Scientist: The target is flagellar assembly factor FliW: MKFLVKKPIPGFENISEVELQKIDDTFAILKDTDGNVLFTLVNPFILRNDYDFEVPADIKVLLDLNENSDIEVYSNVVMKEPITEAIVNFKAPFIFNKSNNTMAQVILENEGYLKIGDFVKE

The starting nanobody, numbered sequentially along its chain, is: QLQLVESGGGLVQAGGSLRLSCTASGSTSLMGWFRQGPGKEREFVAVILHIGGRTYYVDSVKGRFTISRDNAKNTLYLQMNSLKSEDTAVYYCAAVALDDETNTPYWGKGTRVTVSS

Predicted complex (target, then binder):
Amino acid sequence: MKFLVKKPIPGFENISEVELQKIDDTFAILKDTDGNVLFTLVNPFILRNDYDFEVPADIKVLLDLNENSDIEVYSNVVMKEPITEAIVNFKAPFIFNKSNNTMAQVILENEGYLKIGDFVKE
Amino acid sequence: QLQLVESGGGLVQAGGSLRLSCTASGSTSLMGWFRQGPGKEREFVAVILHIGGRTYYVDSVKGRFTISRDNAKNTLYLQMNSLKSEDTAVYYCAAVALDDETNTPYWGKGTRVTVSS
């Protein structure tokens, strides 16, 4: 599914369109047509039950968000071996509005980078 | 820096089969196949993560193509069955290195697949 980038992605400011491909309930791939973006993404809500945030007002405007919008949220992950060492960017999730095919990356002041293994329960 | 080398392309009749290979110079997290048909943009075909047999295919190849990998050999495969003329393209291997915080994708030079009617 293709999405228009409504806010320049840090480090990839020349990318205006991306494609999101869900692999399973946990992982997705983000790419562009030119091959400058090929990110592994993870559903942060599956990893952290307490992960929650209010979408910033500027992002709500950029993506035209309302209560009926069909949205998905993903975080970038740096894959490592074993998978419990992989590092997830909870600070800067991607928000995809599937209702109008727009997306943006947001910055969350009170979040950070954490290992997947930090959320594995005994 | 990863280097990727594809092989296995060629000329095949419709309904036939081919197996593509791609060898990476190092360990990879994500590997995939993309293709570019005549006069078309590069398009996604299939991807596989290094963990748990997690794969995804574009709808047009589901049930006909099988992606797999051998992590010990750093090698990616694409088994292509029931080939159609619309599968004619240059097939490119793509990969992201394991532990690479930049998430830089690397691309092979491509291998040509021609499906004749």
């Amino acid at each position: 599914m293709k999405f228009l980038v409504k806010k320049p992605i840090p480090g990839f400011e020349n990318i205006s369109e991306v494609e999101l491909q869900k692999i399973d309930d946990t992982f997705a791939i983000l790419k562009d047509t030119d091959g400058n973006v090929l990110f592994t993404l993870v559903n942060p809500f599956i990893l952290r039950n307490d992960y929650d945030f209010e979408v910033p007002a500027d992002i709500k405007v950029l993506l035209d968000l309302n209560e009926n919008s069909d949205i998905e949220v993903y975080s970038n992950v740096v894959m490592k071996e074993p998978i419990t060492e992989a590092i997830v960017n909870f600070k800067a999730p991607f928000i995809f509005n599937k209702s109008n095919n727009t997306m943006a990356q947001v910055i969350l002041e009170n979040e950070g980078y954490l290992k997947i293994g930090d959320f594995v329960k005994e | 820096q990863l280097q990727l080398v594809e092989s296995g392309g060629g000329l095949v009749q419709a309904g036939g089969s081919l197996r593509l290979s791609c060898t990476a110079s190092g360990s990879t997290s994500l590997m995939g196949w993309f293709r570019q048909g005549p006069g078309k943009e590069r398009e996604f075909v299939a991807v596989i993560l290094h963990i748990g047999g997690r794969t995804y295919y574009v709808d047009s190849v589901k049930g006909r193509f099988t992606i797999s990998r051998d992590n010990a050999k750093n090698t990616l495969y694409l088994q292509m069955n029931s080939l159609k003329s619309e599968d004619t393209a240059v097939y490119y291997c793509a990969a992201v290195a394991l532990d690479d915080e930049t998430n830089t994708p690397y691309w092979g030079k491509g291998t040509r697949v021609t499906v004749s009617s």

Colleague: Every structure and outcome here is computed, with nothing measured in a lab.

Scientist: Binder Leu30 touches target Ile29 and Leu38, while binder Asn103 touches target Phe39 and hydrogen-bonds to Asn76. Would Leu30Thr with Asn103His be a step backward?

Colleague: No, a predicted step forward, making this the incumbent. Thr30 keeps target Leu38 and hydrogen-bonds to Thr40. His103 keeps both contacts and adds a backbone hydrogen bond with target Leu38. Either new bond may help.

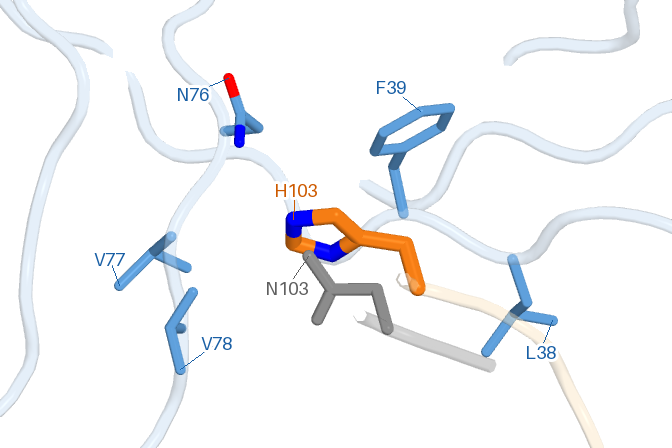
Asn103His, old side chain gray and new orange, with target residues including Leu38, Phe39 and Asn76 in blue. Here and below, any dashes link polar atoms that lie close in one sampled model; some don't hold up in repeat predictions, and the text doesn't count them.

Scientist: Determine whether binding rises when Thr30Leu and His103Gly replace those two hydrogen-bonding residues.

Colleague: No, predicted binding falls. The backbone bond survives, but these positions lose target Thr40, Phe39 and Asn76, suggesting that side-chain contacts matter too.

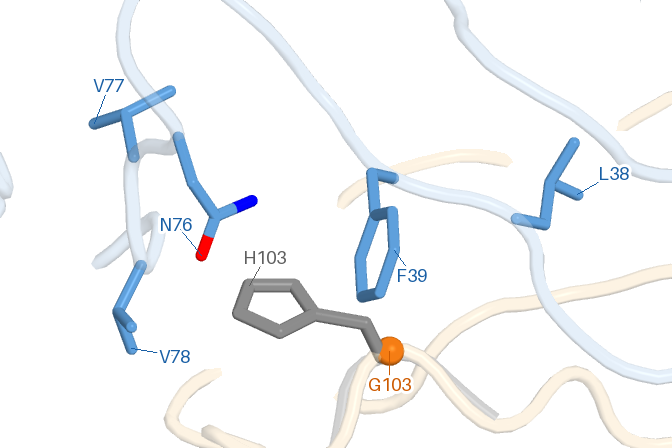
His103Gly beside target Leu38, Phe39 and Asn76.

Scientist: Binder Arg54 salt-bridges to target Asp24 and touches Phe27. I need something at least as good as the incumbent. Does Arg54Leu with Thr30Leu clear that bar?

Colleague: No, it is predicted to fall short. The leucines touch target Phe27 and Leu38 but cannot bond to Asp24 or Thr40, which probably explains the drop.

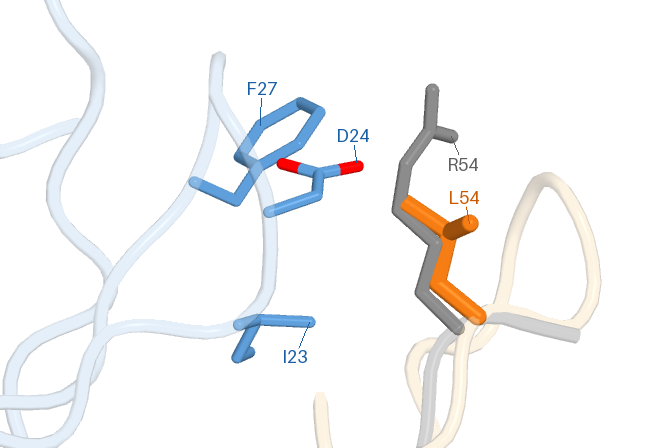
Arg54Leu near target Ile23, Asp24 and Phe27.

Scientist: Binder Val96 rests against target Leu38. Will FliW be bound less tightly after Val96Asp?

Colleague: Yes, far less tightly in the prediction, with no reliable bound arrangement. Burying a charge against leucine is probably costly.

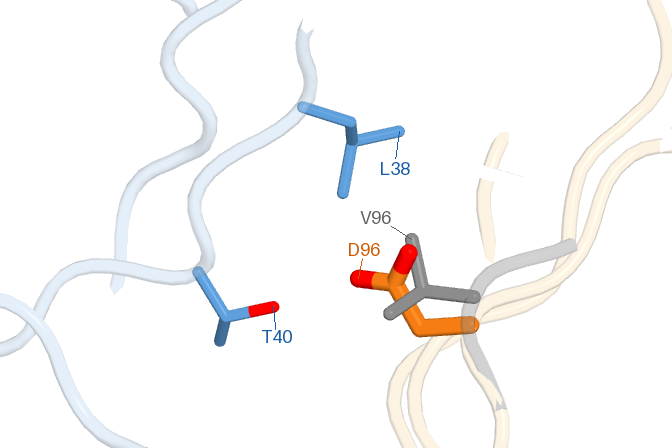
Val96Asp with target Leu38 and Thr40.

Scientist: Binder Asp99 makes a backbone hydrogen bond with target Met79 and a salt bridge with Lys80. Evaluate Asp99Pro with Val96Ile: better, worse or equivalent?

Colleague: A worse binder, as modelled. Ile96 still touches target Leu38, but Pro99 only grazes Met79 and Lys80, and binder Asp100 takes over the backbone bond. Proline lacks both an amide hydrogen and a charge, a plausible cause.

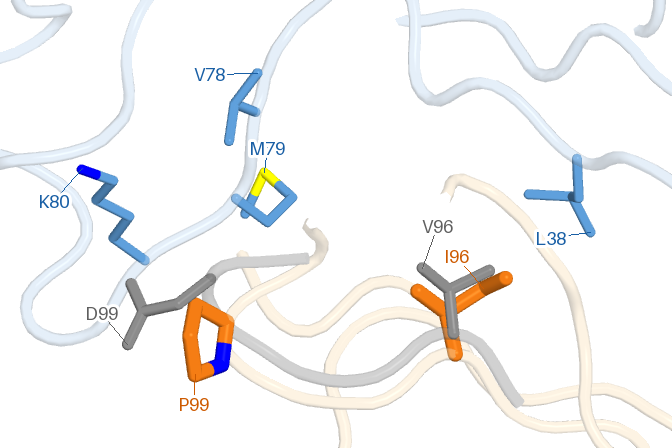
Asp99Pro and Val96Ile with target Leu38, Met79 and Lys80.

Scientist: Binder Ile51 sits against target Phe27, Met79 and Ile83, and binder Leu98 against target Met79 and Lys80. Would Ile51Thr with Leu98Ile be a step backward?

Colleague: Yes, predicted binding worsens greatly, leaving no trustworthy complex. Added polarity at 51 or altered branching at 98 may spoil the hydrophobic fit.

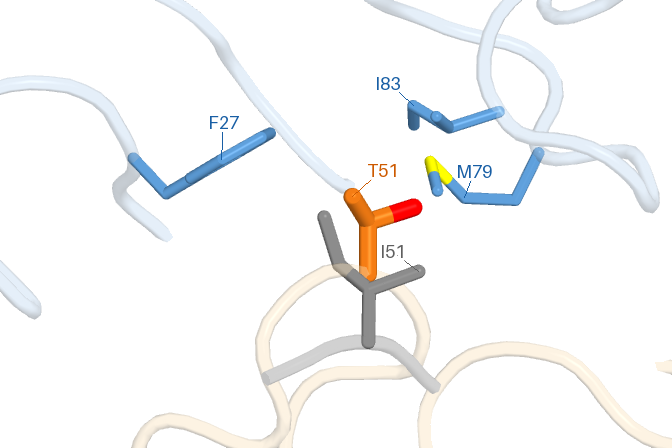
Ile51Thr, overlaid on the incumbent's pose, with target Phe27, Met79 and Ile83.

Scientist: Binder Ser29 touches target Met79, and binder His103 bonds to target Leu38 and Asn76. Does binding rise after Ser29Asn with His103Phe?

Colleague: No, it is predicted to fall sharply, and the binder's placement becomes uncertain. Phenylalanine's ring cannot replace histidine's hydrogen bond, and asparagine may crowd target Met79.

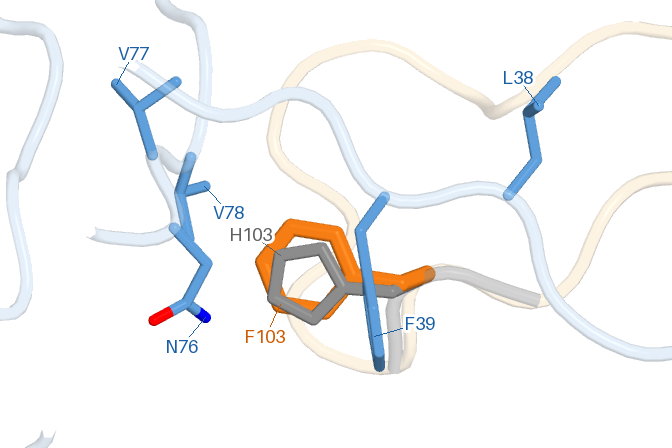
His103Phe near target Leu38, Phe39 and Asn76.

Scientist: Binder Leu49 contacts target Ile23 and Phe27. Does Leu49Ile, with Leu98His beside target Met79, at least match the incumbent?

Colleague: No, it falls far short in the prediction, without a dependable pose. Histidine may be too polar there, though the reshaped side chain at 49 could also be responsible.

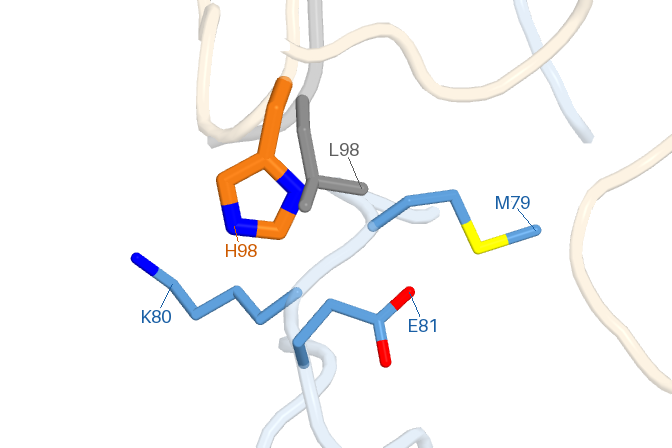
Leu98His beside target Met79, Lys80 and Glu81.

Scientist: Asp99Gly and His103Gln change the partners of target Lys80 and Asn76. Will FliW be bound less tightly?

Colleague: No, about equally tightly by prediction, so the incumbent stays. Gly99 loses the salt bridge but keeps the backbone bond to target Met79. Gln103 holds target Phe39 and Asn76, gains Val78 and loses the Leu38 bond. The charge at 99 appears dispensable here.

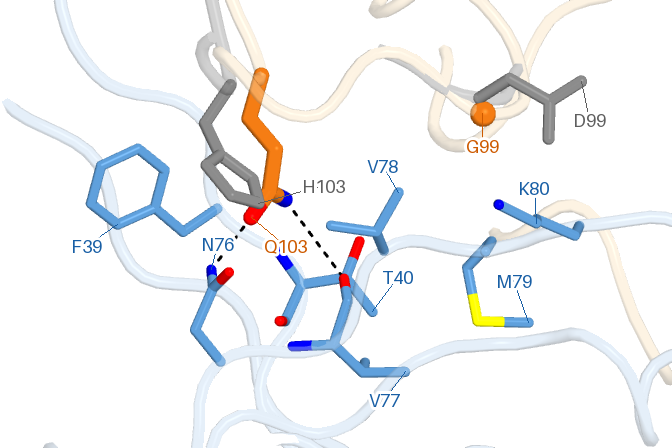
His103Gln and Asp99Gly with target Phe39, Asn76, Met79 and Lys80.

Scientist: Binder Val96 contacts target Leu38, while binder Thr104 just brushes target Asn36. How do you rate Val96Gln with Thr104Gly?

Colleague: A much worse predicted binder, with no convincing docking. Glycine might loosen the loop, or glutamine might fit poorly; this pair cannot tell us which.

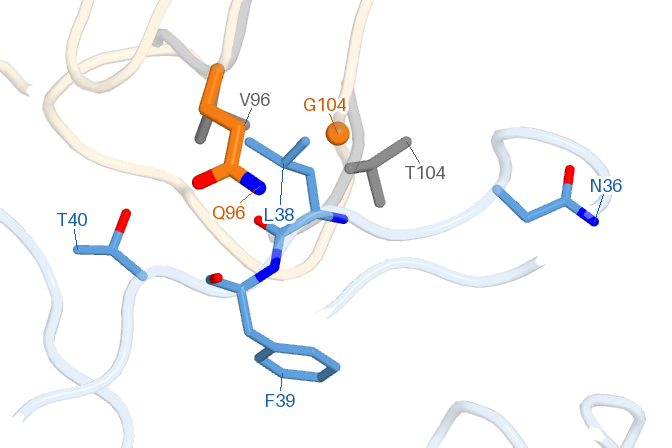
Val96Gln and Thr104Gly, overlaid on the incumbent's pose, with target Asn36, Leu38 and Thr40.

Scientist: Would Arg54Met with Leu98Tyr, changing the partners of target Asp24 and Met79, set the binder back?

Colleague: Yes, modelled binding worsens greatly, and no reliable pose emerges. Methionine cannot form the salt bridge, and tyrosine may be too bulky.

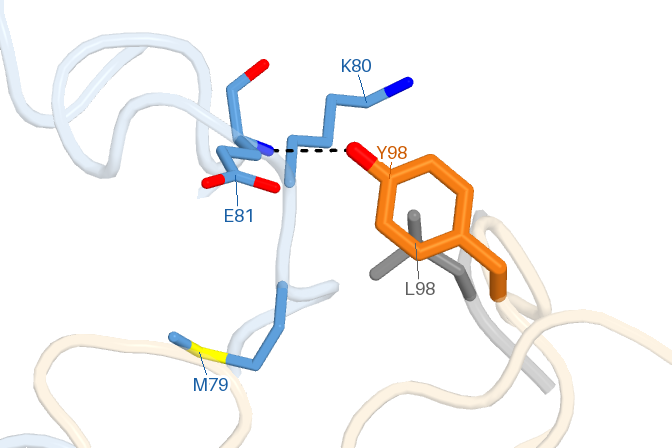
Leu98Tyr beside target Met79, Lys80 and Glu81.

Scientist: Binder Pro105 lies against target Asn36, Val37 and Leu38. Determine whether binding rises after Pro105Tyr, with Ser29Val beside target Met79.

Colleague: No, computed binding falls steeply, and the contacts are uncertain. Losing proline's compact, rigid ring could disturb the loop, or valine could crowd position 29.

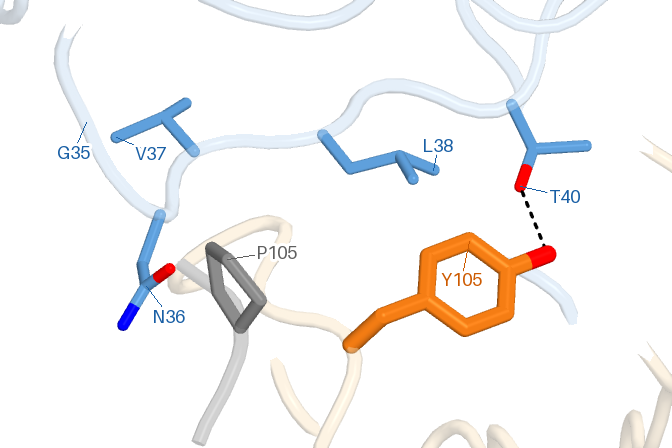
Pro105Tyr with target Gly35, Asn36, Val37 and Leu38.

Scientist: Binder Thr55 scarcely reaches target Ile23. Is the Thr55Val candidate at least as good as the incumbent?

Colleague: Yes, it roughly matches it in the prediction, but is not carried forward. Valine hardly reaches target Ile23 either, so this position seems peripheral.

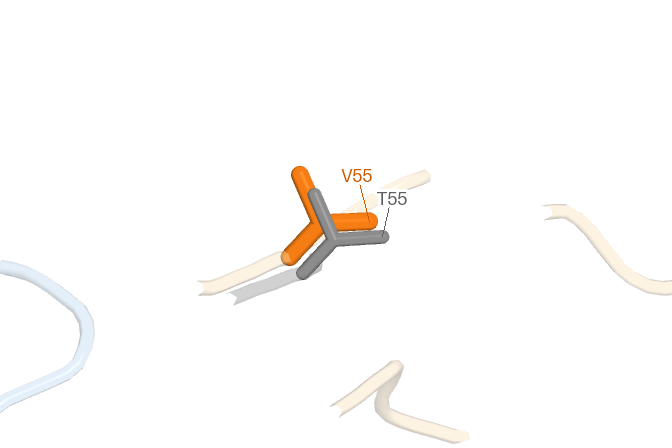
Thr55Val, with no target residue close enough to draw.

Scientist: In the incumbent, His50 only skims target Glu81. Will FliW be bound less tightly after His50Arg?

Colleague: No, more tightly, as predicted, and this becomes the incumbent. Arg50 salt-bridges to target Glu81 and touches Ile83, while binder Tyr56 gains a hydrogen bond to target Gln21. The longer, positive side chain probably reaches the acid better.

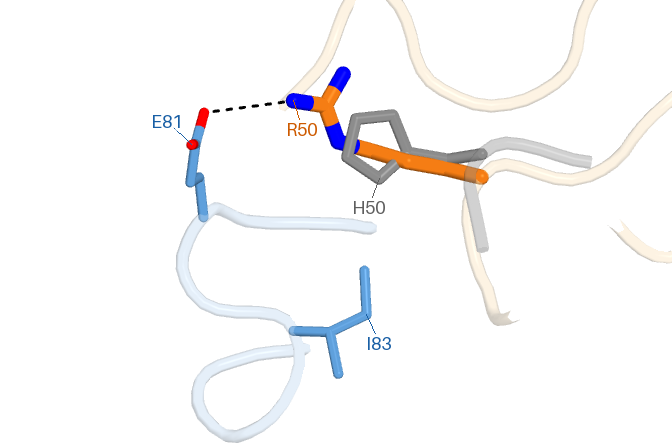
His50Arg with target Glu81 and Ile83.

Scientist: Binder Leu49 still meets target Ile23 and Phe27, and binder Asp99 meets target Met79 and Lys80. Evaluate Leu49Tyr with Asp99Ala.

Colleague: A far worse binder by prediction, with no credible placement. Since an earlier candidate tolerates losing the charge at 99, I suspect tyrosine's bulk, though it is not tested alone.

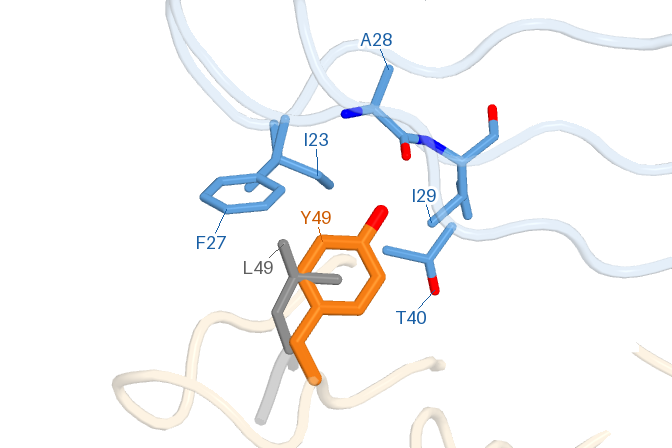
Leu49Tyr near target Ile23, Phe27 and Ile29.

Scientist: Would Asp99Met alone, at that same contact with target Met79 and Lys80, be a step backward?

Colleague: Yes, predicted binding worsens. Met99 keeps the backbone bond and touches target Lys80, but the salt bridge goes, as does binder Tyr56's hydrogen bond. Given the glycine result, the cost may lie in adding bulk without a compensating charge.

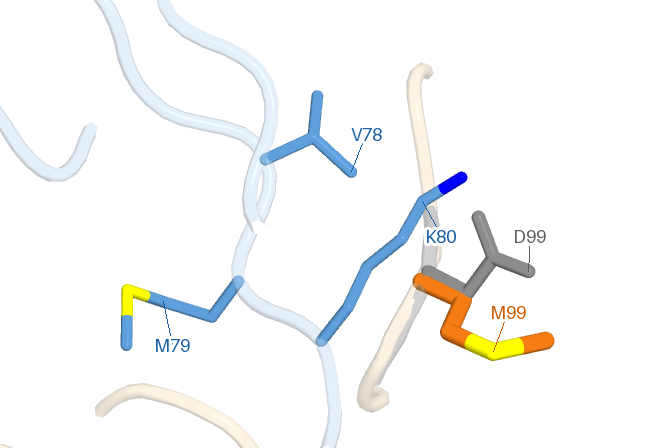
Asp99Met beside target Val78, Met79 and Lys80.

Scientist: Does binding rise when Val96Gln, against target Leu38, is paired with Asp99Gly, against target Met79 and Lys80?

Colleague: Yes, it rises in the prediction, giving a new incumbent. Gln96 still touches target Leu38 and hydrogen-bonds to its backbone and to Thr40. Gly99 keeps its backbone bond, and binder Arg42 gains hydrogen bonds to target Asp34's backbone and Asn36. Unlike aspartate, glutamine is neutral and donates hydrogen bonds, which may suit this spot. Its earlier failure might therefore reflect Thr104Gly, though positions 50 and 99 also differ.

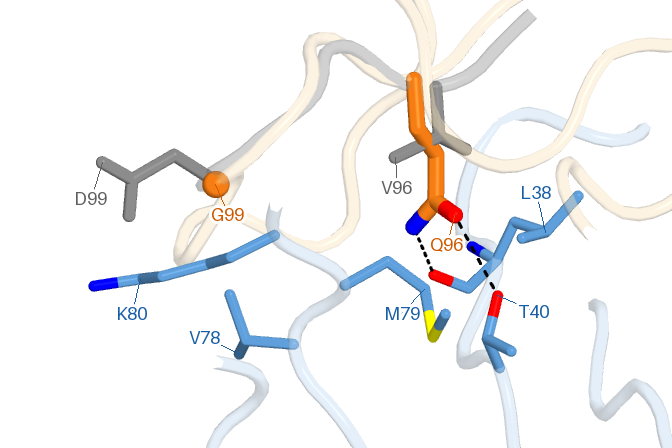
Asp99Gly and Val96Gln with target Leu38, Thr40, Met79 and Lys80.

Scientist: Binder Tyr56 leans on target Gln21 and Ile23. Does Tyr56Ile clear the incumbent's bar?

Colleague: No, it is predicted to fall short. Ile56 keeps both neighbours and adds target Ile29, so the contacts do not explain the loss.

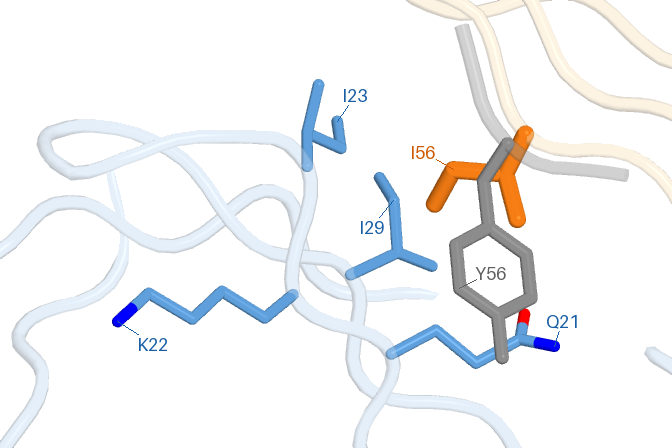
Tyr56Ile near target Gln21, Ile23 and Ile29.

Scientist: Which candidate is best overall?

Colleague: The one carrying Leu30Thr, His50Arg, Val96Gln, Asp99Gly and Asn103His. It has a confidently modelled interface and is predicted to bind far better than the start: QLQLVESGGGLVQAGGSLRLSCTASGSTSTMGWFRQGPGKEREFVAVILRIGGRTYYVDSVKGRFTISRDNAKNTLYLQMNSLKSEDTAVYYCAAQALGDETHTPYWGKGTRVTVSS

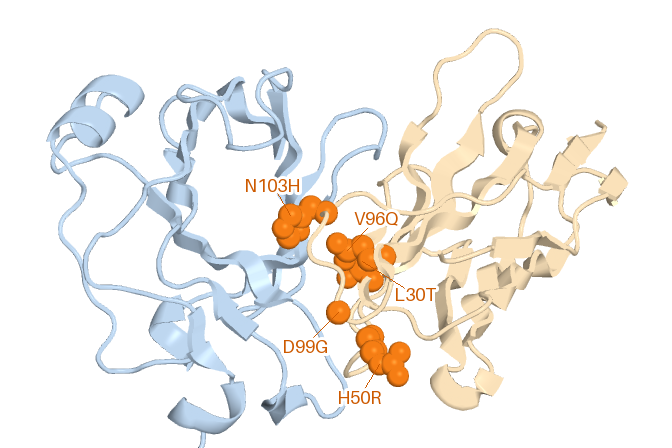
The final complex, target pale blue and binder pale orange, with side chains that differ from the start as orange spheres.

Scientist: So what does FliW want from a binder?

Colleague: The predictions favor a hydrophobic patch supported by well-placed polar bonds. Binder Leu49, Ile51 and Leu98 cover the surface around target Phe27 and Met79. Every candidate altering them fares far worse, although each carries two mutations. Nearby, the favored choices are arginines at binder 50 and 54, facing target Glu81 and Asp24, and tyrosine at binder 56.

Around target Leu38, Phe39 and Thr40, they favor side chains that both pack and can hydrogen-bond: binder Thr30, Gln96 and His103. Binder 99 seems mainly to need a backbone able to bond with target Met79, as glycine and aspartate allow.

They disfavor aspartate at 96, methionine at 99 and isoleucine at 56. Paired mutations also suggest, less firmly, avoiding proline at 99, glycine at 104, larger residues at 29, and tyrosine or phenylalanine where tried at 49, 98, 103 and 105.